The starting design was a 118-residue nanobody (VHH) that took up no reliably defined position on its target, the ubiquitin-40S ribosomal protein S31 of Anaeramoeba flamelloides (possibly a single domain of it). All structures and outcomes described here were computed, not measured.

Target sequence: MKIYIITERARTITLEVADSTEIMHIKLQIMINEGTPIELQKIVFNEEELEENRTLKSYNIVNESTLYLFRLERQVGEADMTDERKVFETFENL

Starting nanobody: QVQLQESGGGLVQAGGSLRLSCAASGTSVSINSMGWYRQAPGKEREFVATILSNGNTYYADSVKGRFTISRDNAKNTVYLQMNSLKPEDTAVYYCAVTLEGRPPILYWGQGTQVTVSS

Backbone model:
């Protein structure tokens, strides 16, 4: 079946998948296509944030469903400084 | 036909605030996902905020706590309240609507310039 991902860079990507496909595989395909690290991906369908170890079928994702990708901010390797004040109070989005 | 018109951009000093507006025609802001994206010079367009049809909101981590997306269904208008602006927020800001389809279709406004001076 075919699904659409609206990415954080305002692109629509199309994936060919099975209903038994796990969300982790969707995140892997997004990383391959867009370069977004898996740990920085938040995927939403029908206003629900998707868990990596669940299948598309378990969320009732069907042919031609649209998913949203949102990017989490990575804090590891802050440029030039490790000053905690520069971490922007966002400390688990890595 | 769908049309989006952004307004409210301008020059503001760091720490300042701006409110962007996006007036929609040819579609309803109450039944579609509406969003704000931005593009700085020499960079790719990036996600800022979205409001889903049910009213749920999502933000880029870089703007959480500073920006608020909202809508006024009576005016068919979406807003972006931008507080505590930083020089890195300098960009052209685009309103977008996502129309249900196979594949889904994004419609874009013309953009409004936001410049944050230090």
């Amino acid at each position: 079946m075919k699904i659409y991902i609206i990415t954080e860079r305002a692109r629509t990507i199309t994936l060919e998948v099975a209903d038994s496909t796990e969300i982790m595989h969707i995140k892997l395909q997004i990383m391959i296509n867009e370069g977004t690290p898996i740990e920085l991906q938040k995927i939403v369908f029908n206003e629900e944030e998707l868990e990596e170890n669940r299948t598309l079928k378990s969320y009732n994702i069907v042919n031609e469903s649209t998913l949203y990708l949102f990017r989490l901010e990575r804090q590891v390797g802050e440029a030039d400084m490790t000053d905690e004040r520069k971490v922007f109070e966002t400390f688990e989005n890595l | 036909q769908v049309q989006l018109q952004e307004s409210g951009g301008g020059l503001v000093q760091a720490g300042g605030s701006l409110r962007l507006s996006c007036a929609a025609s040819g579609t309803s802001v109450s039944i579609n996902s509406m969003g704000w994206y931005r593009q700085a010079p020499g960079k790719e367009r990036e996600f800022v905020a979205t409001i889903l049809s049910n009213g749920n909101t999502y933000y880029a981590d870089s703007v959480k706590g500073r920006f608020t997306i909202s809508r006024d269904n009576a005016k068919n208008t979406v807003y972006l309240q931008m507080n505590s602006l930083k020089p890195e927020d300098t960009a052209v800001y685009y309103c977008a609507v996502t129309l249900e389809g196979r594949p889904p279709i994004l419609y874009w406004g013309q953009g409004t310039q936001v410049t944050v001076s230090s």

Residues are numbered sequentially along each chain, without an antibody numbering scheme. Every change was made to the nanobody, and each candidate was built from and compared with the best design so far, called the reference.

The first candidate, P103Y in CDR3, ranked lower than the starting design. It exchanged a rigid proline for a large aromatic side chain, but neither design could be placed on the target with confidence, so no contact explained the result.

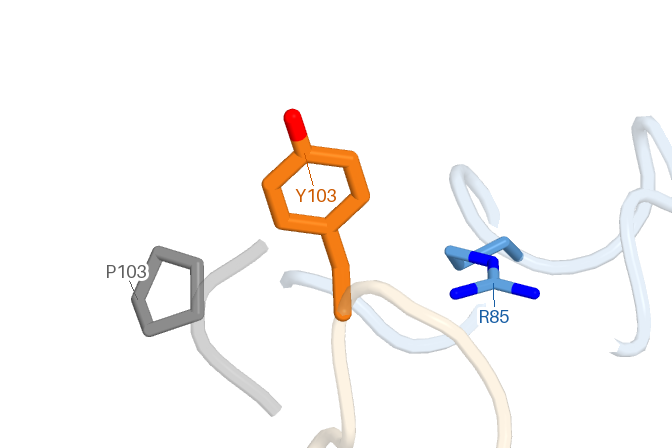
P103Y near target R85, with the old binder laid onto the new pose; close-ups show the old side chain in gray, the new one in orange and target residues in blue. These views use one predicted model apiece and draw its polar contacts as dashes; the text counts only contacts that most of the models share.

Together, R102D and P104D were predicted to be harmful. They made CDR3 considerably more acidic and removed a proline's restraint on its backbone. The binding mode stayed uncertain, and the two effects could not be separated.

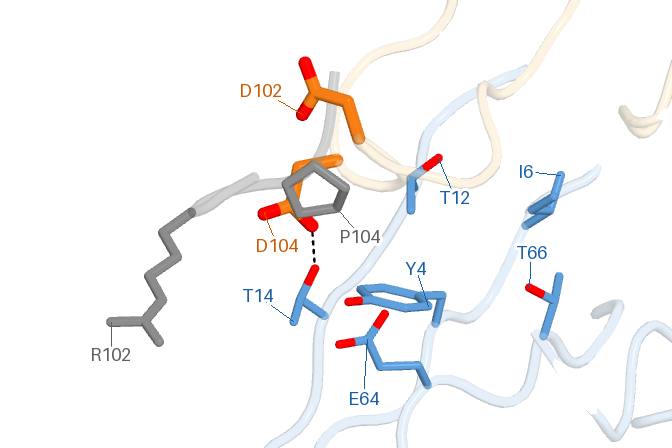
R102D and P104D with target Y4, I6, T12, T14, E64 and T66.

R102M alone also ranked lower. Methionine kept a long, flexible side chain while removing the positive charge, and the nanobody still had no dependable placement from which to read a cause.

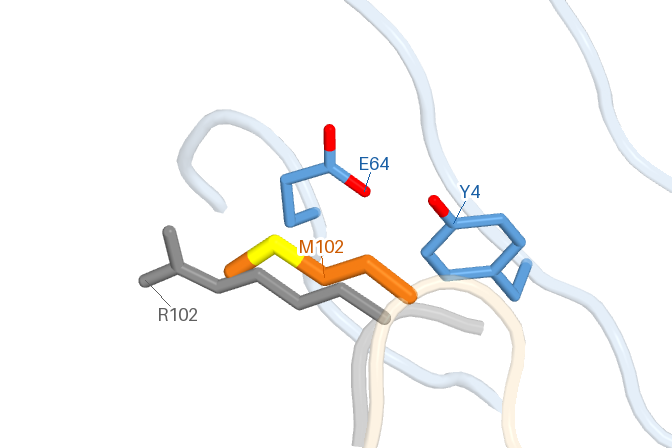
R102M beside target Y4 and E64.

The change P104S was predicted to be harmful. A small, polar serine may have loosened CDR3, although the models were too uncertain to support this with contacts. The starting design remained the reference.

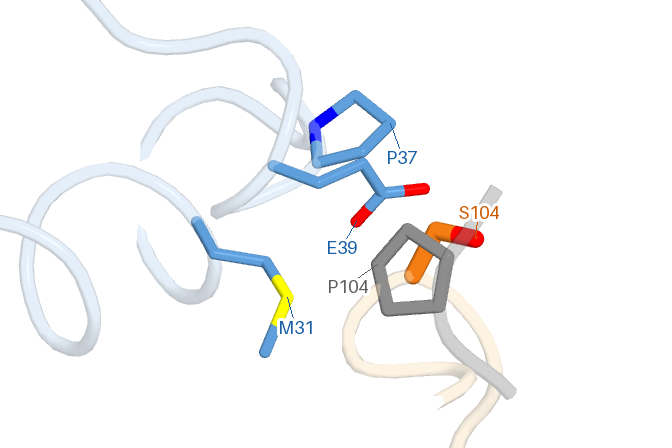
P104S with target M31, P37 and E39, the old binder laid onto the new pose.

Combining S53K in CDR2 with R102H in CDR3 gave a candidate that ranked higher. The nanobody now adopted a defined pose, in which H102 lay against target E64 and hydrogen-bonded to both its side chain and its backbone. Binder K53 only grazed target E47, though its positive charge may have suited that acidic loop. Histidine made the more substantial contacts, but neither change was tested alone. Both were carried forward.

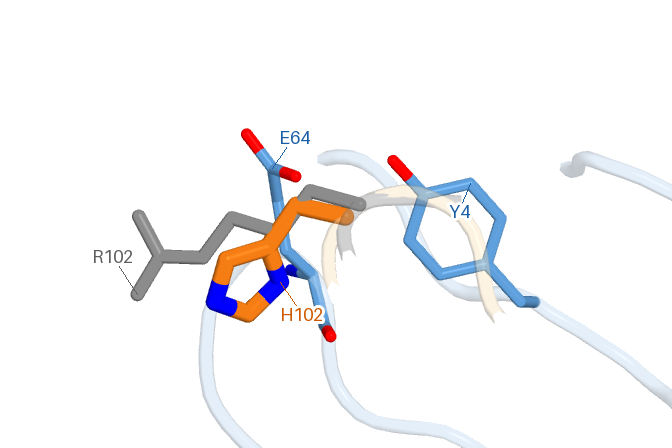
R102H with target Y4 and E64.

L52F in CDR2 was predicted to be harmless, ranking about level with the reference. Leucine had touched target E47, whereas the phenylalanine ring also reached V44, Y68 and F70 on the target's strands. Elsewhere, the backbone of binder S62 gained a hydrogen bond to target E73. The broader contact brought no evident advantage, and the reference was unchanged.

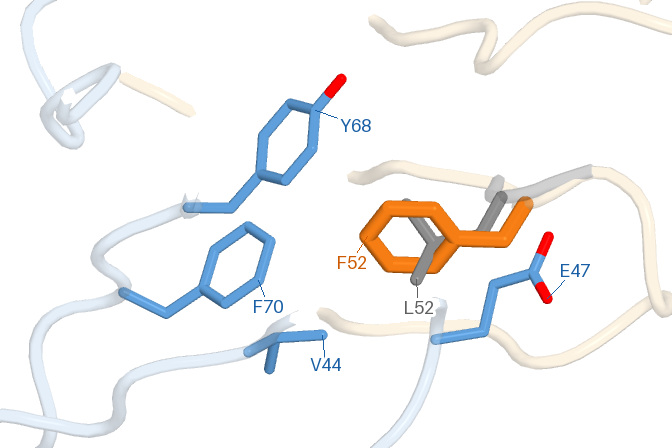
L52F among target V44, E47, Y68 and F70.

The candidate carrying Y58D in CDR2 and T98I in CDR3 ranked far lower. In the reference, Y58 rested on target K42, V44 and F70, and binder T98 on target I6 and Y68; after the changes, the pose was no longer reliable. A charged aspartate is probably a poor partner for a largely nonpolar patch, and the bulkier isoleucine may also have fitted badly.

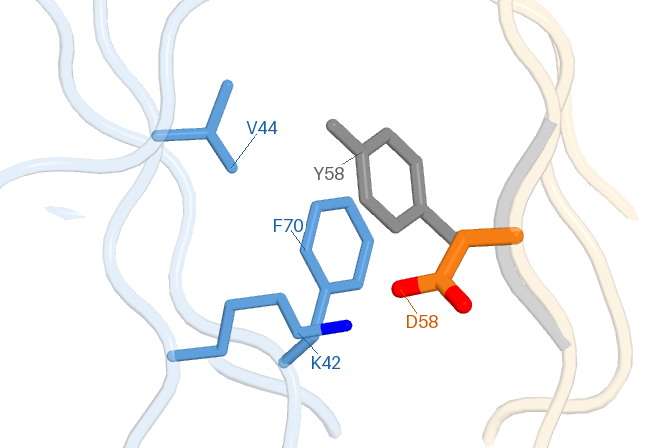
Y58D with target K42, V44 and F70, the candidate laid onto the earlier design's pose.

S33H in CDR1, made together with P103H, was predicted to be very harmful. Binder S33 had sat against target Y68 and binder P103 against target Y4, and with histidine at both positions the nanobody lost its defined placement. Crowding by the larger rings or loss of the proline's rigidity could have been responsible.

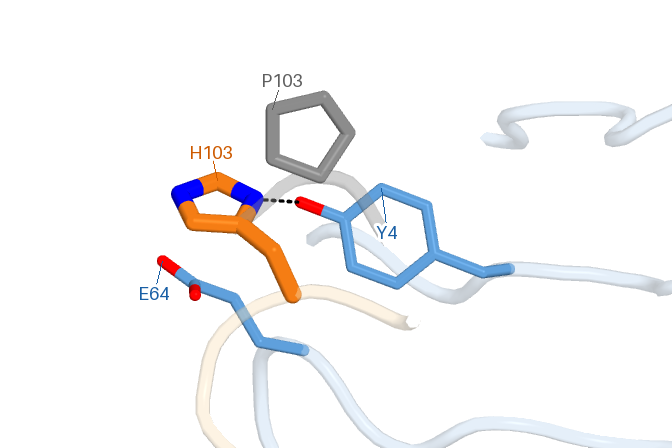
P103H near target Y4 and E64.

With Y58F and T98P, the design ranked lower. The contacts of Y58 with target K42, V44 and F70, and of binder T98 with target I6 and Y68, gave way to an uncertain pose. Phenylalanine lacks only tyrosine's hydroxyl, whereas proline removes a backbone hydrogen-bond donor and could distort the base of CDR3. That made T98P the likelier cause on chemical grounds alone.

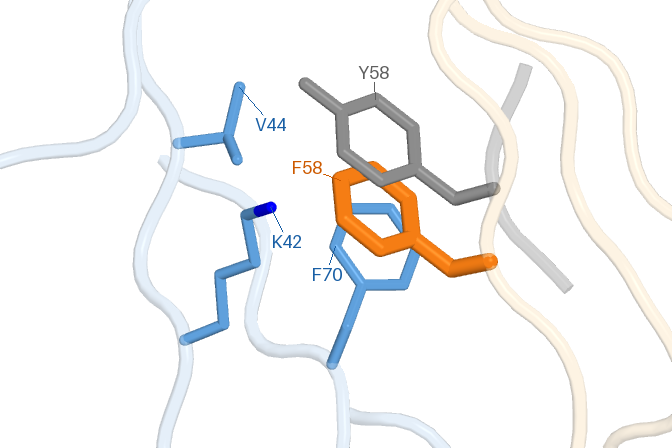
Y58F with target K42, V44 and F70.

The single change N54R in CDR2 ranked far higher. Asparagine had simply leaned on target E47. Arginine kept that contact and hydrogen-bonded to the side chain and backbone of target N46, while its own backbone bonded to E47. Nearby, binder N56 gained backbone and side-chain hydrogen bonds to target E47, and binder L52 reached target Y68. A long, positively charged donor plausibly suited this target loop, where N46 precedes the acidic E47, E48 and E49, and helped seat the rest of CDR2. This candidate became the reference.

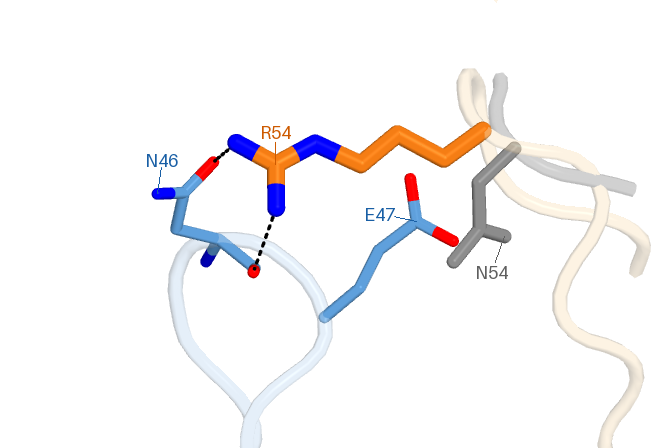
N54R with target N46 and E47.

G101L and P104F, both in CDR3, were jointly predicted to be very harmful. G101 had only brushed target Y4 and T66, but binder P104 had nestled among target Y4, I6, T12 and T66. With the larger side chains, no dependable pose remained. The loop may have needed glycine's backbone freedom, proline's compact ring, or both.

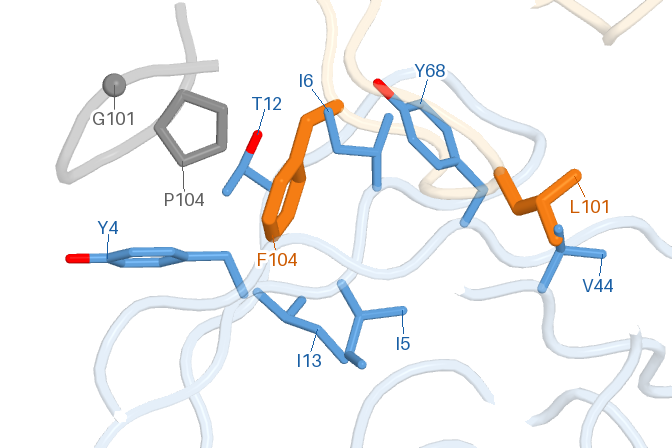
G101L and P104F with target Y4, I6, T12, V44 and Y68, the candidate laid onto the earlier design's pose.

Pairing E100A with P104N produced a candidate that ranked far lower. Binder E100 had lain against target T66 and Y68 and hydrogen-bonded to the tyrosine, which an alanine side chain cannot do. Asparagine, meanwhile, put a polar amide where the proline ring had met target Y4 and I6. Either loss might explain why the complex became poorly defined.

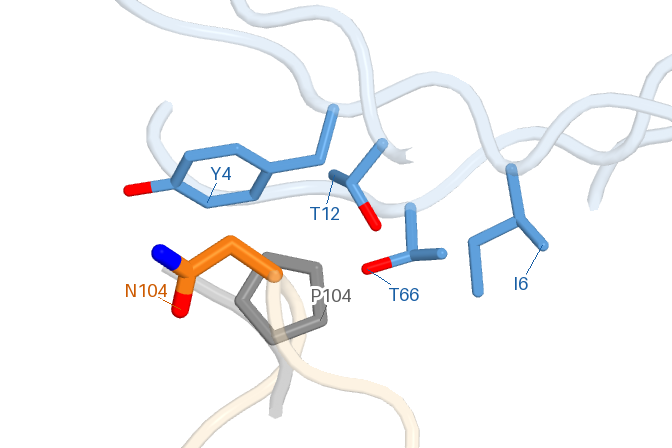
P104N among target Y4, I6, T12 and T66.

On its own, Y58S was predicted to be very harmful. Tyrosine had covered target V44 and F70, but serine reached only F70, and binder L106 in CDR3 also lost its contact with target I6. This isolated change suggested that the large ring at position 58 both buried nonpolar target surface and steadied the wider interface.

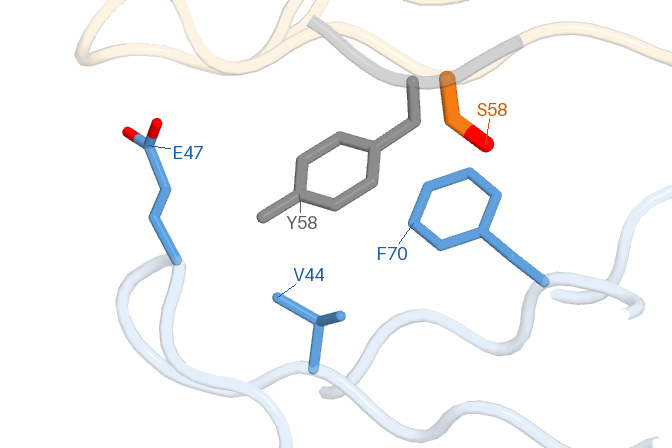
Y58S with target V44, E47 and F70.

The combination of L52P and L106W ranked far lower. Tryptophan preserved the contacts of L106 with target I6 and A10 and added a hydrogen bond to target T12. Proline at binder position 52, however, kept target E47 but lost Y68. Binder S33 also parted from target Y68, and binder E100 lost its hydrogen bond to that tyrosine and its contact with target T66. These losses appeared to outweigh the new bond, whichever change caused them.

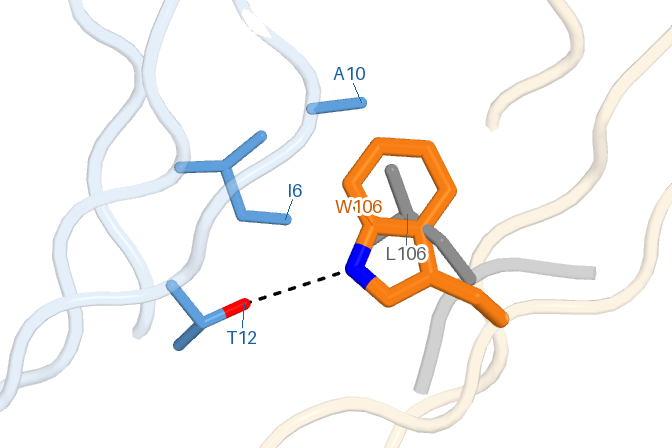
L106W with target I6, A10 and T12.

L52F, this time accompanied by R54K, was predicted to be helpful. Phenylalanine added target V44 and F70 to leucine's contacts with E47 and Y68. Lysine retained the positive charge, the hydrogen bond to the target N46 side chain and the interactions with E47, giving up the bond to the N46 backbone. Binder Y58 gained a hydrogen bond to the backbone of target E47, while binder S33 lost touch with target Y68. Since L52F had earlier been neutral, the gain could have come from lysine, from the ring acting in a better-anchored CDR2, or from both. The two changes entered the reference.

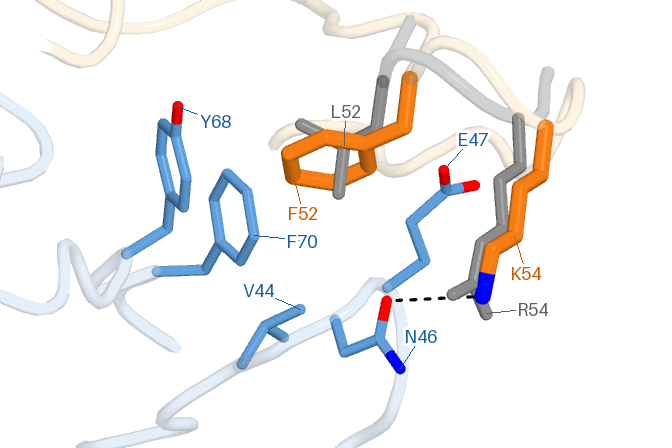
L52F and R54K with target V44, N46, E47, Y68 and F70.

A candidate with Y58I and L106A ranked lower. Isoleucine still met target F70 but lost tyrosine's contacts with K42 and V44 and its hydrogen bond to the E47 backbone. Alanine made no lasting contact where leucine had reached target I6 and A10. Both replacements were nonpolar, so the likely shortfall was in size and reach.

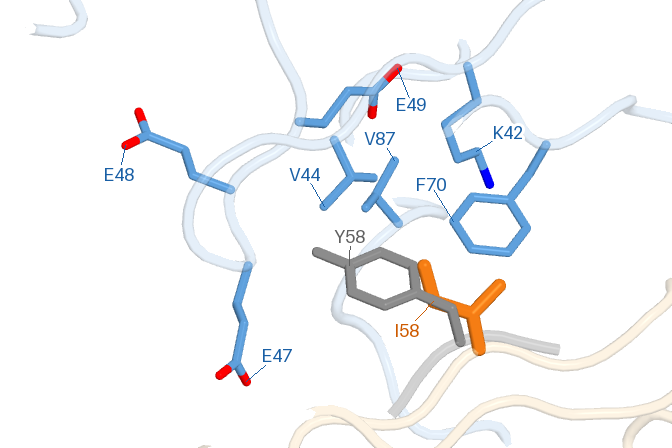
Y58I with target K42, V44, E47, E48, E49, F70 and V87.

Restoring two starting residues through K54N and H102R was predicted to be very harmful. Asparagine still touched target E47, but the hydrogen bonds from position 54 to target N46 and E47 disappeared, and binder N56 let go of E47 entirely. Arginine likewise stayed against target E64 without histidine's hydrogen bonds. Mere contact with these target loops seemed insufficient, although the share of each change was unresolved.

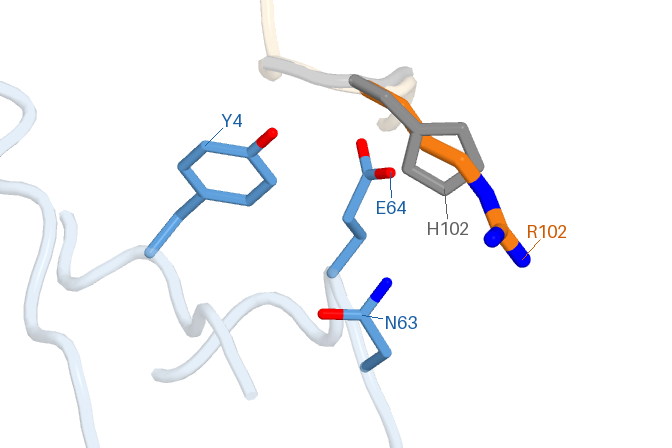
H102R with target Y4, N63 and E64.

The best design overall therefore carried L52F, S53K, N54K and R102H. It ranked far higher than the starting nanobody, and its interface was predicted with confidence.

Final nanobody: QVQLQESGGGLVQAGGSLRLSCAASGTSVSINSMGWYRQAPGKEREFVATIFKKGNTYYADSVKGRFTISRDNAKNTVYLQMNSLKPEDTAVYYCAVTLEGHPPILYWGQGTQVTVSS

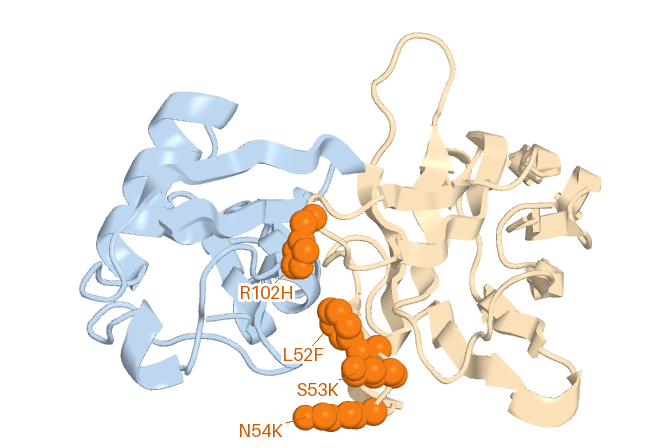
The whole final complex, with the target in pale blue, the binder in pale orange and the side chains that differ from the start as orange spheres.

Taken together, the predictions favored a binder that covered the exposed face of the target's strands and hydrogen-bonded to the adjoining acidic loops. At target N46 and E47, they favored a long, basic side chain, arginine or lysine, at binder position 54, supported by N56 and the backbone of K53. At target E64, the preferred design used histidine at binder position 102, although its benefit was never separated from that of K53. Over target V44 and F70, the predictions favored tyrosine at binder position 58, with phenylalanine or leucine at position 52 reaching target Y68.

In CDR3, the favored arrangement kept P103 and P104 against target Y4, binder L106 against target I6 and A10, and binder T98 and E100 against target Y68. The framework extended the interface through residues that were never varied: binder Y37 and W108 met target A10, binder F47 met target E8 and F70, binder E44 formed a salt bridge with target R9, and binder D61 and S62 bonded to target E73.

The predictions disfavored shrinking binder Y58, replacing either CDR3 proline, and placing asparagine at position 54 or methionine at position 102. On the weaker evidence of paired changes, they also disfavored new prolines at positions 52 and 98, added bulk at positions 33 and 101, alanine at positions 100 and 106, and new aspartates at the interface.